# Minibinder mutations at a cyclic nucleotide-binding protein interface

## Sequences and site

Target, a cyclic nucleotide-binding domain-containing protein from Sphaerotilaceae: MTADTTAVQALCANFPGLTPPVALASRLDALLPCRRLAAGQVLFAQGQAPNACYMVEAGEIEARFAALDGRMSVLEHVRAPRLFGLAAFVTGKPSRYEAAAVADSRVWVIGAPAYRVLMDDWPGFARALMREFAERFEGNLRLLEAARHLSAPERFAVALRQLATERAGPPDAEGWRELKATQAELARLAHLSRQTVNQLLRAGQAEGGLRLRYGRIALRV

Starting 91-residue minibinder: MSDIREEIFKILDEIKDILKELLKGPGNDKPEFKKLLKKFEKIQEKLKEPFEFFDDDDDEEAQELLQQLFIVYYQMEDILFMFPILFEFFR

The target site is largely helical, with nonpolar Met130, Phe133, Phe137, Leu141 and Leu144 among charged residues such as Arg127, Glu145 and Arg148. Phe65 and Leu75 form an adjoining strand patch. The binder engages through helices 1 and 3.

All structures and outcomes are computational predictions, untested by experiment. Each candidate mutates the binder and is compared with the incumbent, the best design so far.

## Along the target's Phe137–Leu144 face

Leu12→Ile, Asp57→Ser and Gln67→Met, against the starting design: predicted binding is far worse. Binder Leu12 lies against target Leu141 and Leu144, whereas Ile12 reaches only Leu144. Met67 adds contact with target Phe65 and Ser73, and position 57 stays uninvolved. Isoleucine's branching near the backbone may fit poorly, but its effect is not isolated.

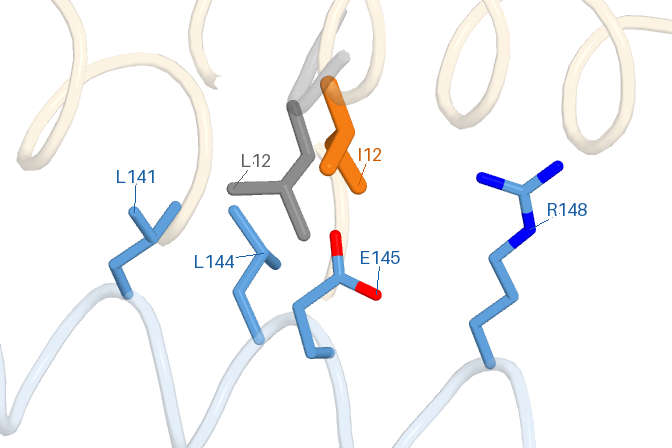
Leu12→Ile near target Leu141 and Leu144, with the old side chain gray, the new one orange and target residues blue. Only one of the repeated predictions is pictured each time, with dashes for its possible hydrogen bonds; some don't hold up in repeat predictions, and the text doesn't count them.

Phe51→Tyr, Ile79→Lys and Leu86→Tyr amount to a large predicted loss. The model cannot place this candidate reliably. In the incumbent, Phe51 grazes target Phe65, Ile79 rests on target Phe137, and Leu86 meets target Ala126 and Met130. A charge at position 79 plausibly conflicts with its nonpolar surroundings, though either tyrosine could contribute.

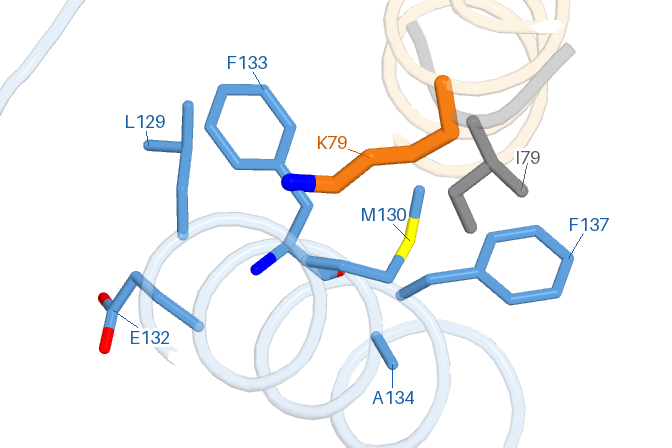
Ile79→Lys, laid onto the earlier pose, near target Met130, Phe133 and Phe137.

The candidate with Leu19→Val, Gln44→Met and Ile79→Tyr is expected to bind less strongly than the incumbent. Val19 still touches target Phe137, and Met44 gives up a marginal contact with target Arg96. Tyr79 spreads beyond target Phe137 to Met130, Phe133 and Ala134, while binder Gln75 loses its packing on target Phe137 and Asn140. The larger ring may disturb its neighbors.

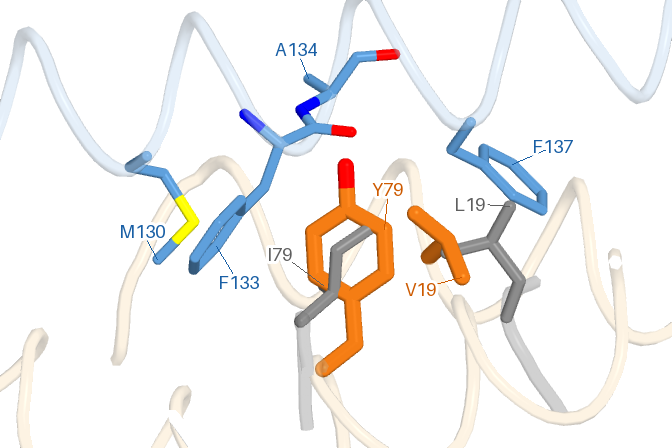
Ile79→Tyr and Leu19→Val with target Met130, Phe133, Ala134 and Phe137.

Gln68→Arg, Ile71→Pro and Gln75→Asp, against the incumbent: predicted binding is better, and all are carried forward. The pose shifts. Arg68 gives up glutamine's hydrogen bonds to target Asn140 but adds Ala147 to its contacts with target Leu144 and His191. Pro71 still meets target Leu75 and Asn140. Asp75 keeps a hydrogen bond to target Asn140 and now lies against target Arg136, whose positive charge may suit an acid. The credit cannot be divided among them.

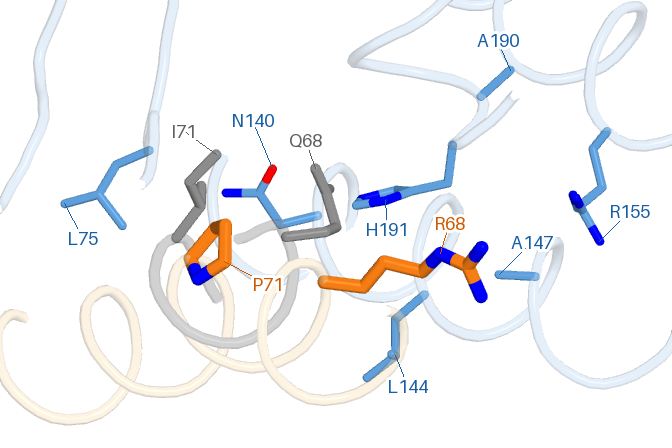
Gln68→Arg and Ile71→Pro with target Leu75, Asn140, Leu144, Ala147 and His191.

## Around target Arg148 and Met130

Phe9→Asp, Phe70→Leu and Leu86→Tyr represent a large loss in modelled binding. Binder position 9 trades aromatic packing on target Leu144 and Arg148 for a salt bridge to the latter. Leu70 retains target Phe65 and adds Leu75. Binder Leu86 nestles among target Met119, Ala126, Leu129, Met130 and Phe133, but Tyr86 reaches only Arg127 and Met130, suggesting that this recess excludes the larger, more polar ring.

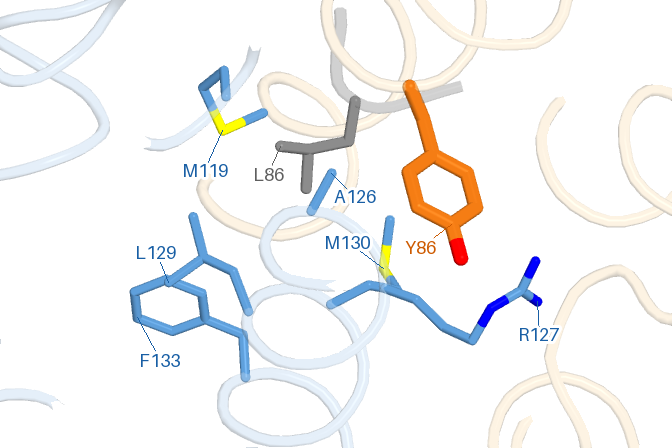
Leu86→Tyr with target Met119, Ala126, Arg127, Leu129, Met130 and Phe133.

The Glu6→Lys candidate is predicted to bind far less strongly than the incumbent. No dependable pose emerges. Binder Glu6, in helix 1, has no persistent target contact here, so contacts do not explain the result. Repulsion between lysine and nearby target Arg148 is one possibility.

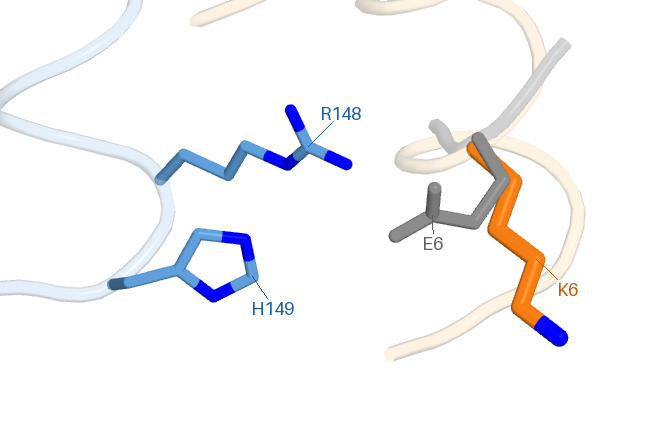
Glu6→Lys, laid onto the earlier pose, near target Arg148 and His149.

Glu6→Gln, Leu12→Met and Asp78→Asn, against the incumbent: computed binding is far worse. Gln6 remains uninvolved, Met12 keeps target Leu141 and Leu144 while adding Glu145, and Asn78 hydrogen-bonds to the backbone of target Ala87. However, the pose shifts, separating binder Arg68 from target Leu144 and undoing binder Glu77's packing on target Arg96. These losses may outweigh the local gains.

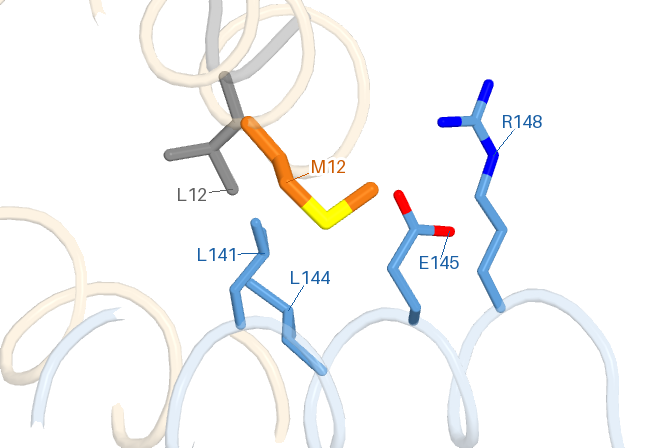
Leu12→Met, with the old binder laid onto the new pose, near target Leu141, Leu144 and Glu145.

Phe9→Asn alone is a large predicted loss. Binder Asn9 still touches target Arg148 but no longer covers Leu144. Aspartate likewise misses that leucine, so the likely requirement is a large nonpolar surface, which neither small polar side chain supplies.

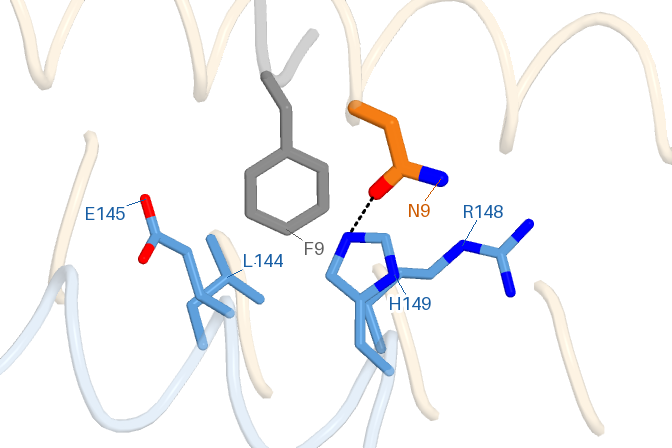
Phe9→Asn with target Leu144, Glu145 and Arg148.

With Glu6→Arg, Asp75→Glu and Phe89→Val, binding is expected to be far weaker than the incumbent's. The complex cannot be modelled with confidence. Glu75 lengthens the side chain that hydrogen-bonds to target Asn140, and Val89 removes a ring resting on target Met119. Arg6 echoes the lysine result, consistent with a penalty for positive charge there, although it is not tested alone.

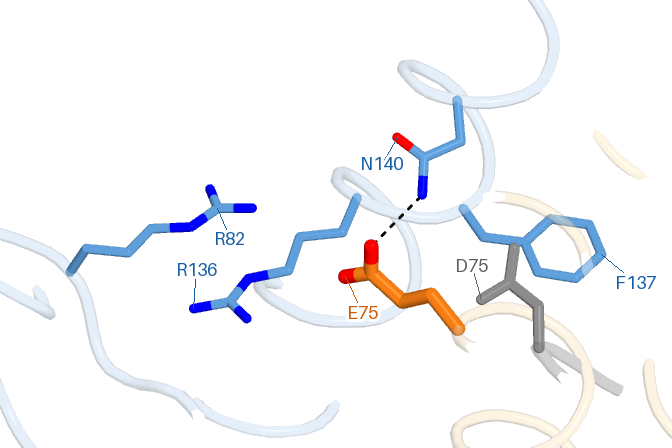
Asp75→Glu with target Arg136, Phe137 and Asn140.

## The strand patch and the rim

Phe70→Ile, against the incumbent: predicted binding is better, and the mutation is retained. Both binder side chains lie against target Phe65. Elsewhere, binder Asn28 and the Pro26 backbone gain hydrogen bonds to target Arg127, and binder Leu65 reaches target Leu144. The compact isoleucine may let the binder settle more closely; the earlier leucine, accompanied by other mutations, offers no clean comparison.

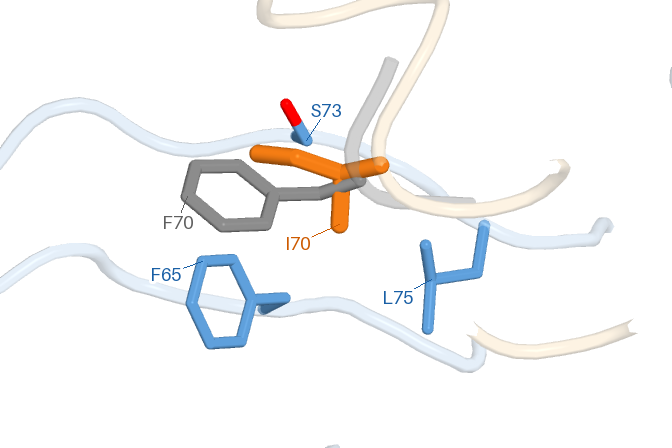
Phe70→Ile with target Phe65, Ser73 and Leu75.

Ile15→Gln, Leu19→Phe and Phe81→Val together are a predicted gain and pass into the incumbent. Gln15 largely withdraws from target Phe137 and Leu141, while Phe19 adds Ala134 to its contacts with target Phe137 and Glu138. Val81 keeps target Thr91 and exchanges Lys93 for Ala87. The ring at binder position 19 may compensate for the lost isoleucine packing, but no mutation is isolated.

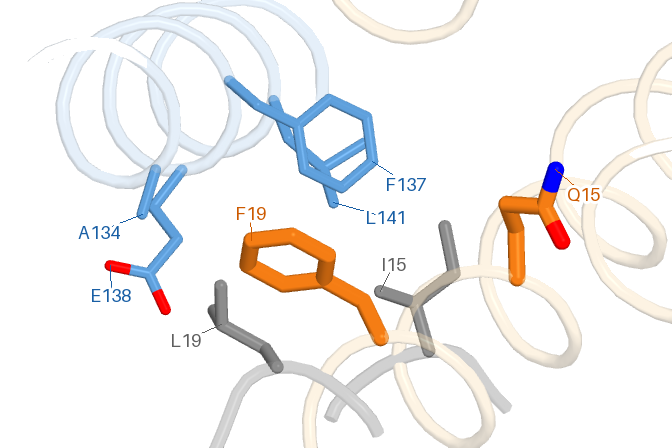
Leu19→Phe and Ile15→Gln with target Ala134, Phe137, Glu138 and Leu141.

The Gly27→Leu candidate is modelled to bind about as strongly as the incumbent, which stays. This binder loop position goes from no steady contact to merely brushing target Arg127, apparently too peripheral for a hydrophobic side chain to help.

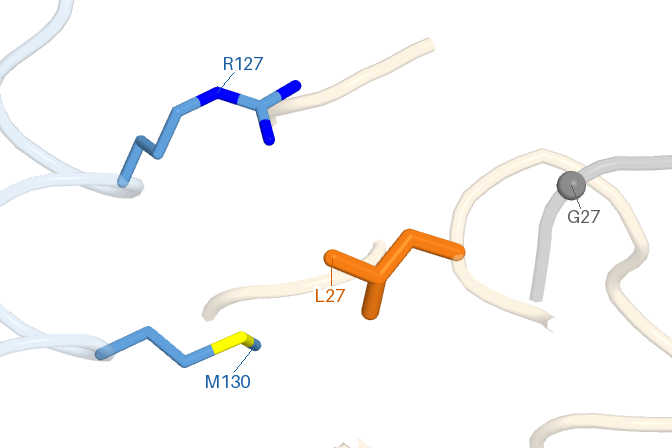
Gly27→Leu, with the old binder laid onto the new pose, near target Arg127 and Met130.

## The middle and end of helix 3

Leu69→Phe, Asp75→Tyr and Glu77→Ile, against the incumbent: predicted binding is far worse. Phe69 gains packing on target Leu144 and Ala147. Tyr75 leaves target Arg136 and Phe137 and hydrogen-bonds to Glu76 instead of Asn140, while Ile77 forfeits the salt bridge to target Arg96. The pose shifts, pulling binder Phe9 off target Leu144, Glu145 and Arg148. The replaced acids may help hold the binder in register.

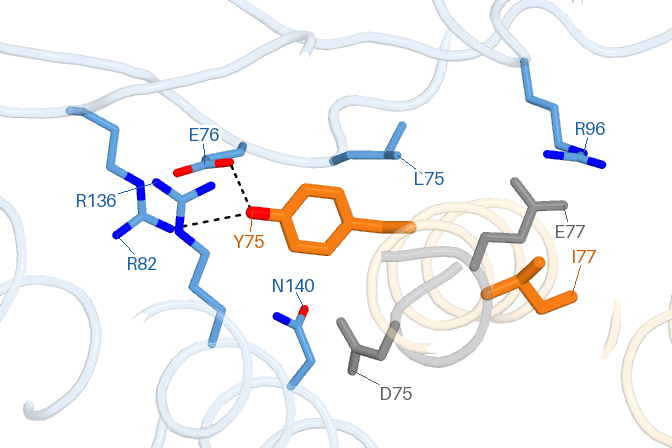
Asp75→Tyr and Glu77→Ile, with the old binder laid onto the new pose, near target Glu76, Arg96, Arg136 and Asn140.

Tyr74→Trp, Phe83→Trp and Phe87→Tyr make little difference to predicted binding and are not retained. Trp74 keeps target Phe65, Leu75 and Arg96, adding a hydrogen bond from its backbone to the arginine. Trp83 hydrogen-bonds to the backbone of target Met130 and reaches Ala134, while Tyr87 loosens its contact with Met130. Binder Arg68 loses a hydrogen bond to target His191, so gains and losses may cancel.

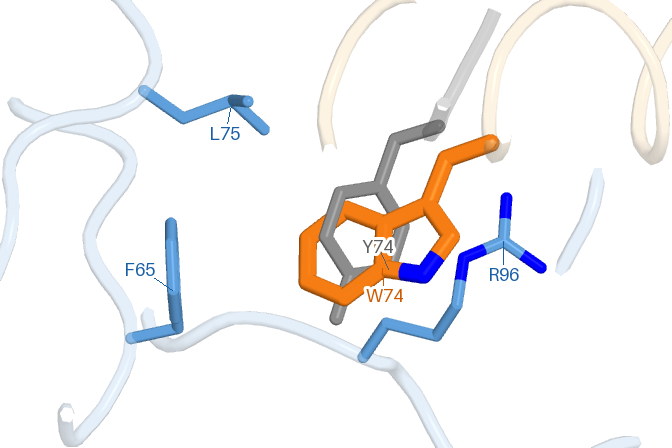
Tyr74→Trp with target Phe65, Leu75 and Arg96.

The candidate with Glu6→Ser, Phe89→Lys and Phe90→Gly is expected to bind about as strongly as the incumbent, which again stays. Ser6 drops the salt bridge that Glu6 now makes with target Arg148. Lys89 keeps target Met119, loses Ala126 and pairs with Asp120. Gly90 replaces packing on target Ala126, Arg127 and Met130 with a hydrogen bond from its backbone to Arg127. Polar contacts seem able to substitute for the terminal rings.

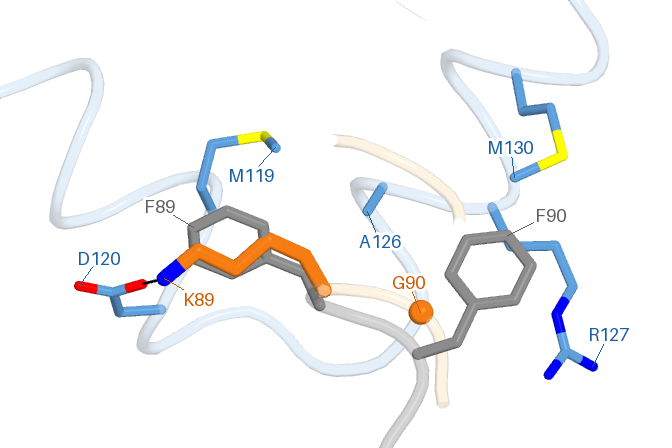
Phe89→Lys and Phe90→Gly with target Met119, Asp120, Ala126, Arg127 and Met130.

## The resulting interface

The best design carries Ile15→Gln, Leu19→Phe, Gln68→Arg, Phe70→Ile, Ile71→Pro, Gln75→Asp and Phe81→Val. It has a confidently modelled interface and is predicted to bind far better than the start.

Final sequence: MSDIREEIFKILDEQKDIFKELLKGPGNDKPEFKKLLKKFEKIQEKLKEPFEFFDDDDDEEAQELLQRLIPVYYDMEDILVMFPILFEFFR

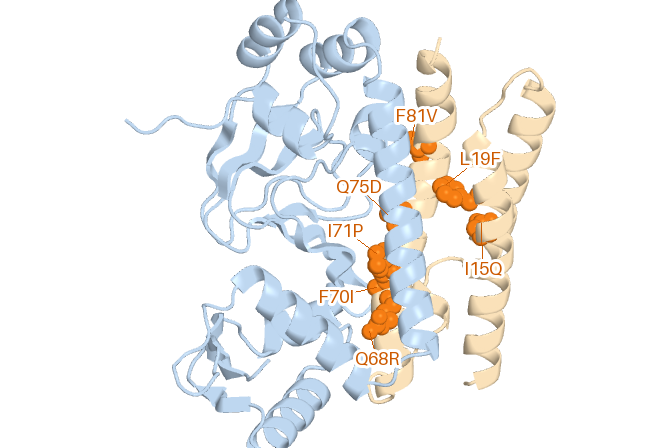
The final complex, with the target pale blue, the binder pale orange and side chains that differ from the start as orange spheres.

## What the target wants

The predictions favor nonpolar coverage of the target's helical face: binder Phe9 and Leu12 over target Leu144, binder Phe19, Val72 and Ile79 around target Phe137, and binder Leu86 beside target Met130. Against target Phe65, isoleucine is preferred to phenylalanine at binder position 70. Single mutations support positions 9 and 70; the rest is inferred from combinations and contacts.

The favored polar arrangement places binder Asp75 by target Arg136 and Asn140, binder Glu77 against target Arg96, and the long Arg68 side chain along target Leu144 and His191. Binder positions 27, 74, 83, 87, 89 and 90 appear more tolerant.

The predictions disfavor small polar residues at binder position 9 and positive charge at position 6, although an acid there appears dispensable. More tentatively, they argue against replacing Leu12 or Asp75, lysine or tyrosine at 79, and tyrosine at 86. Added local contacts do not ensure a predicted gain, particularly when established packing is lost elsewhere.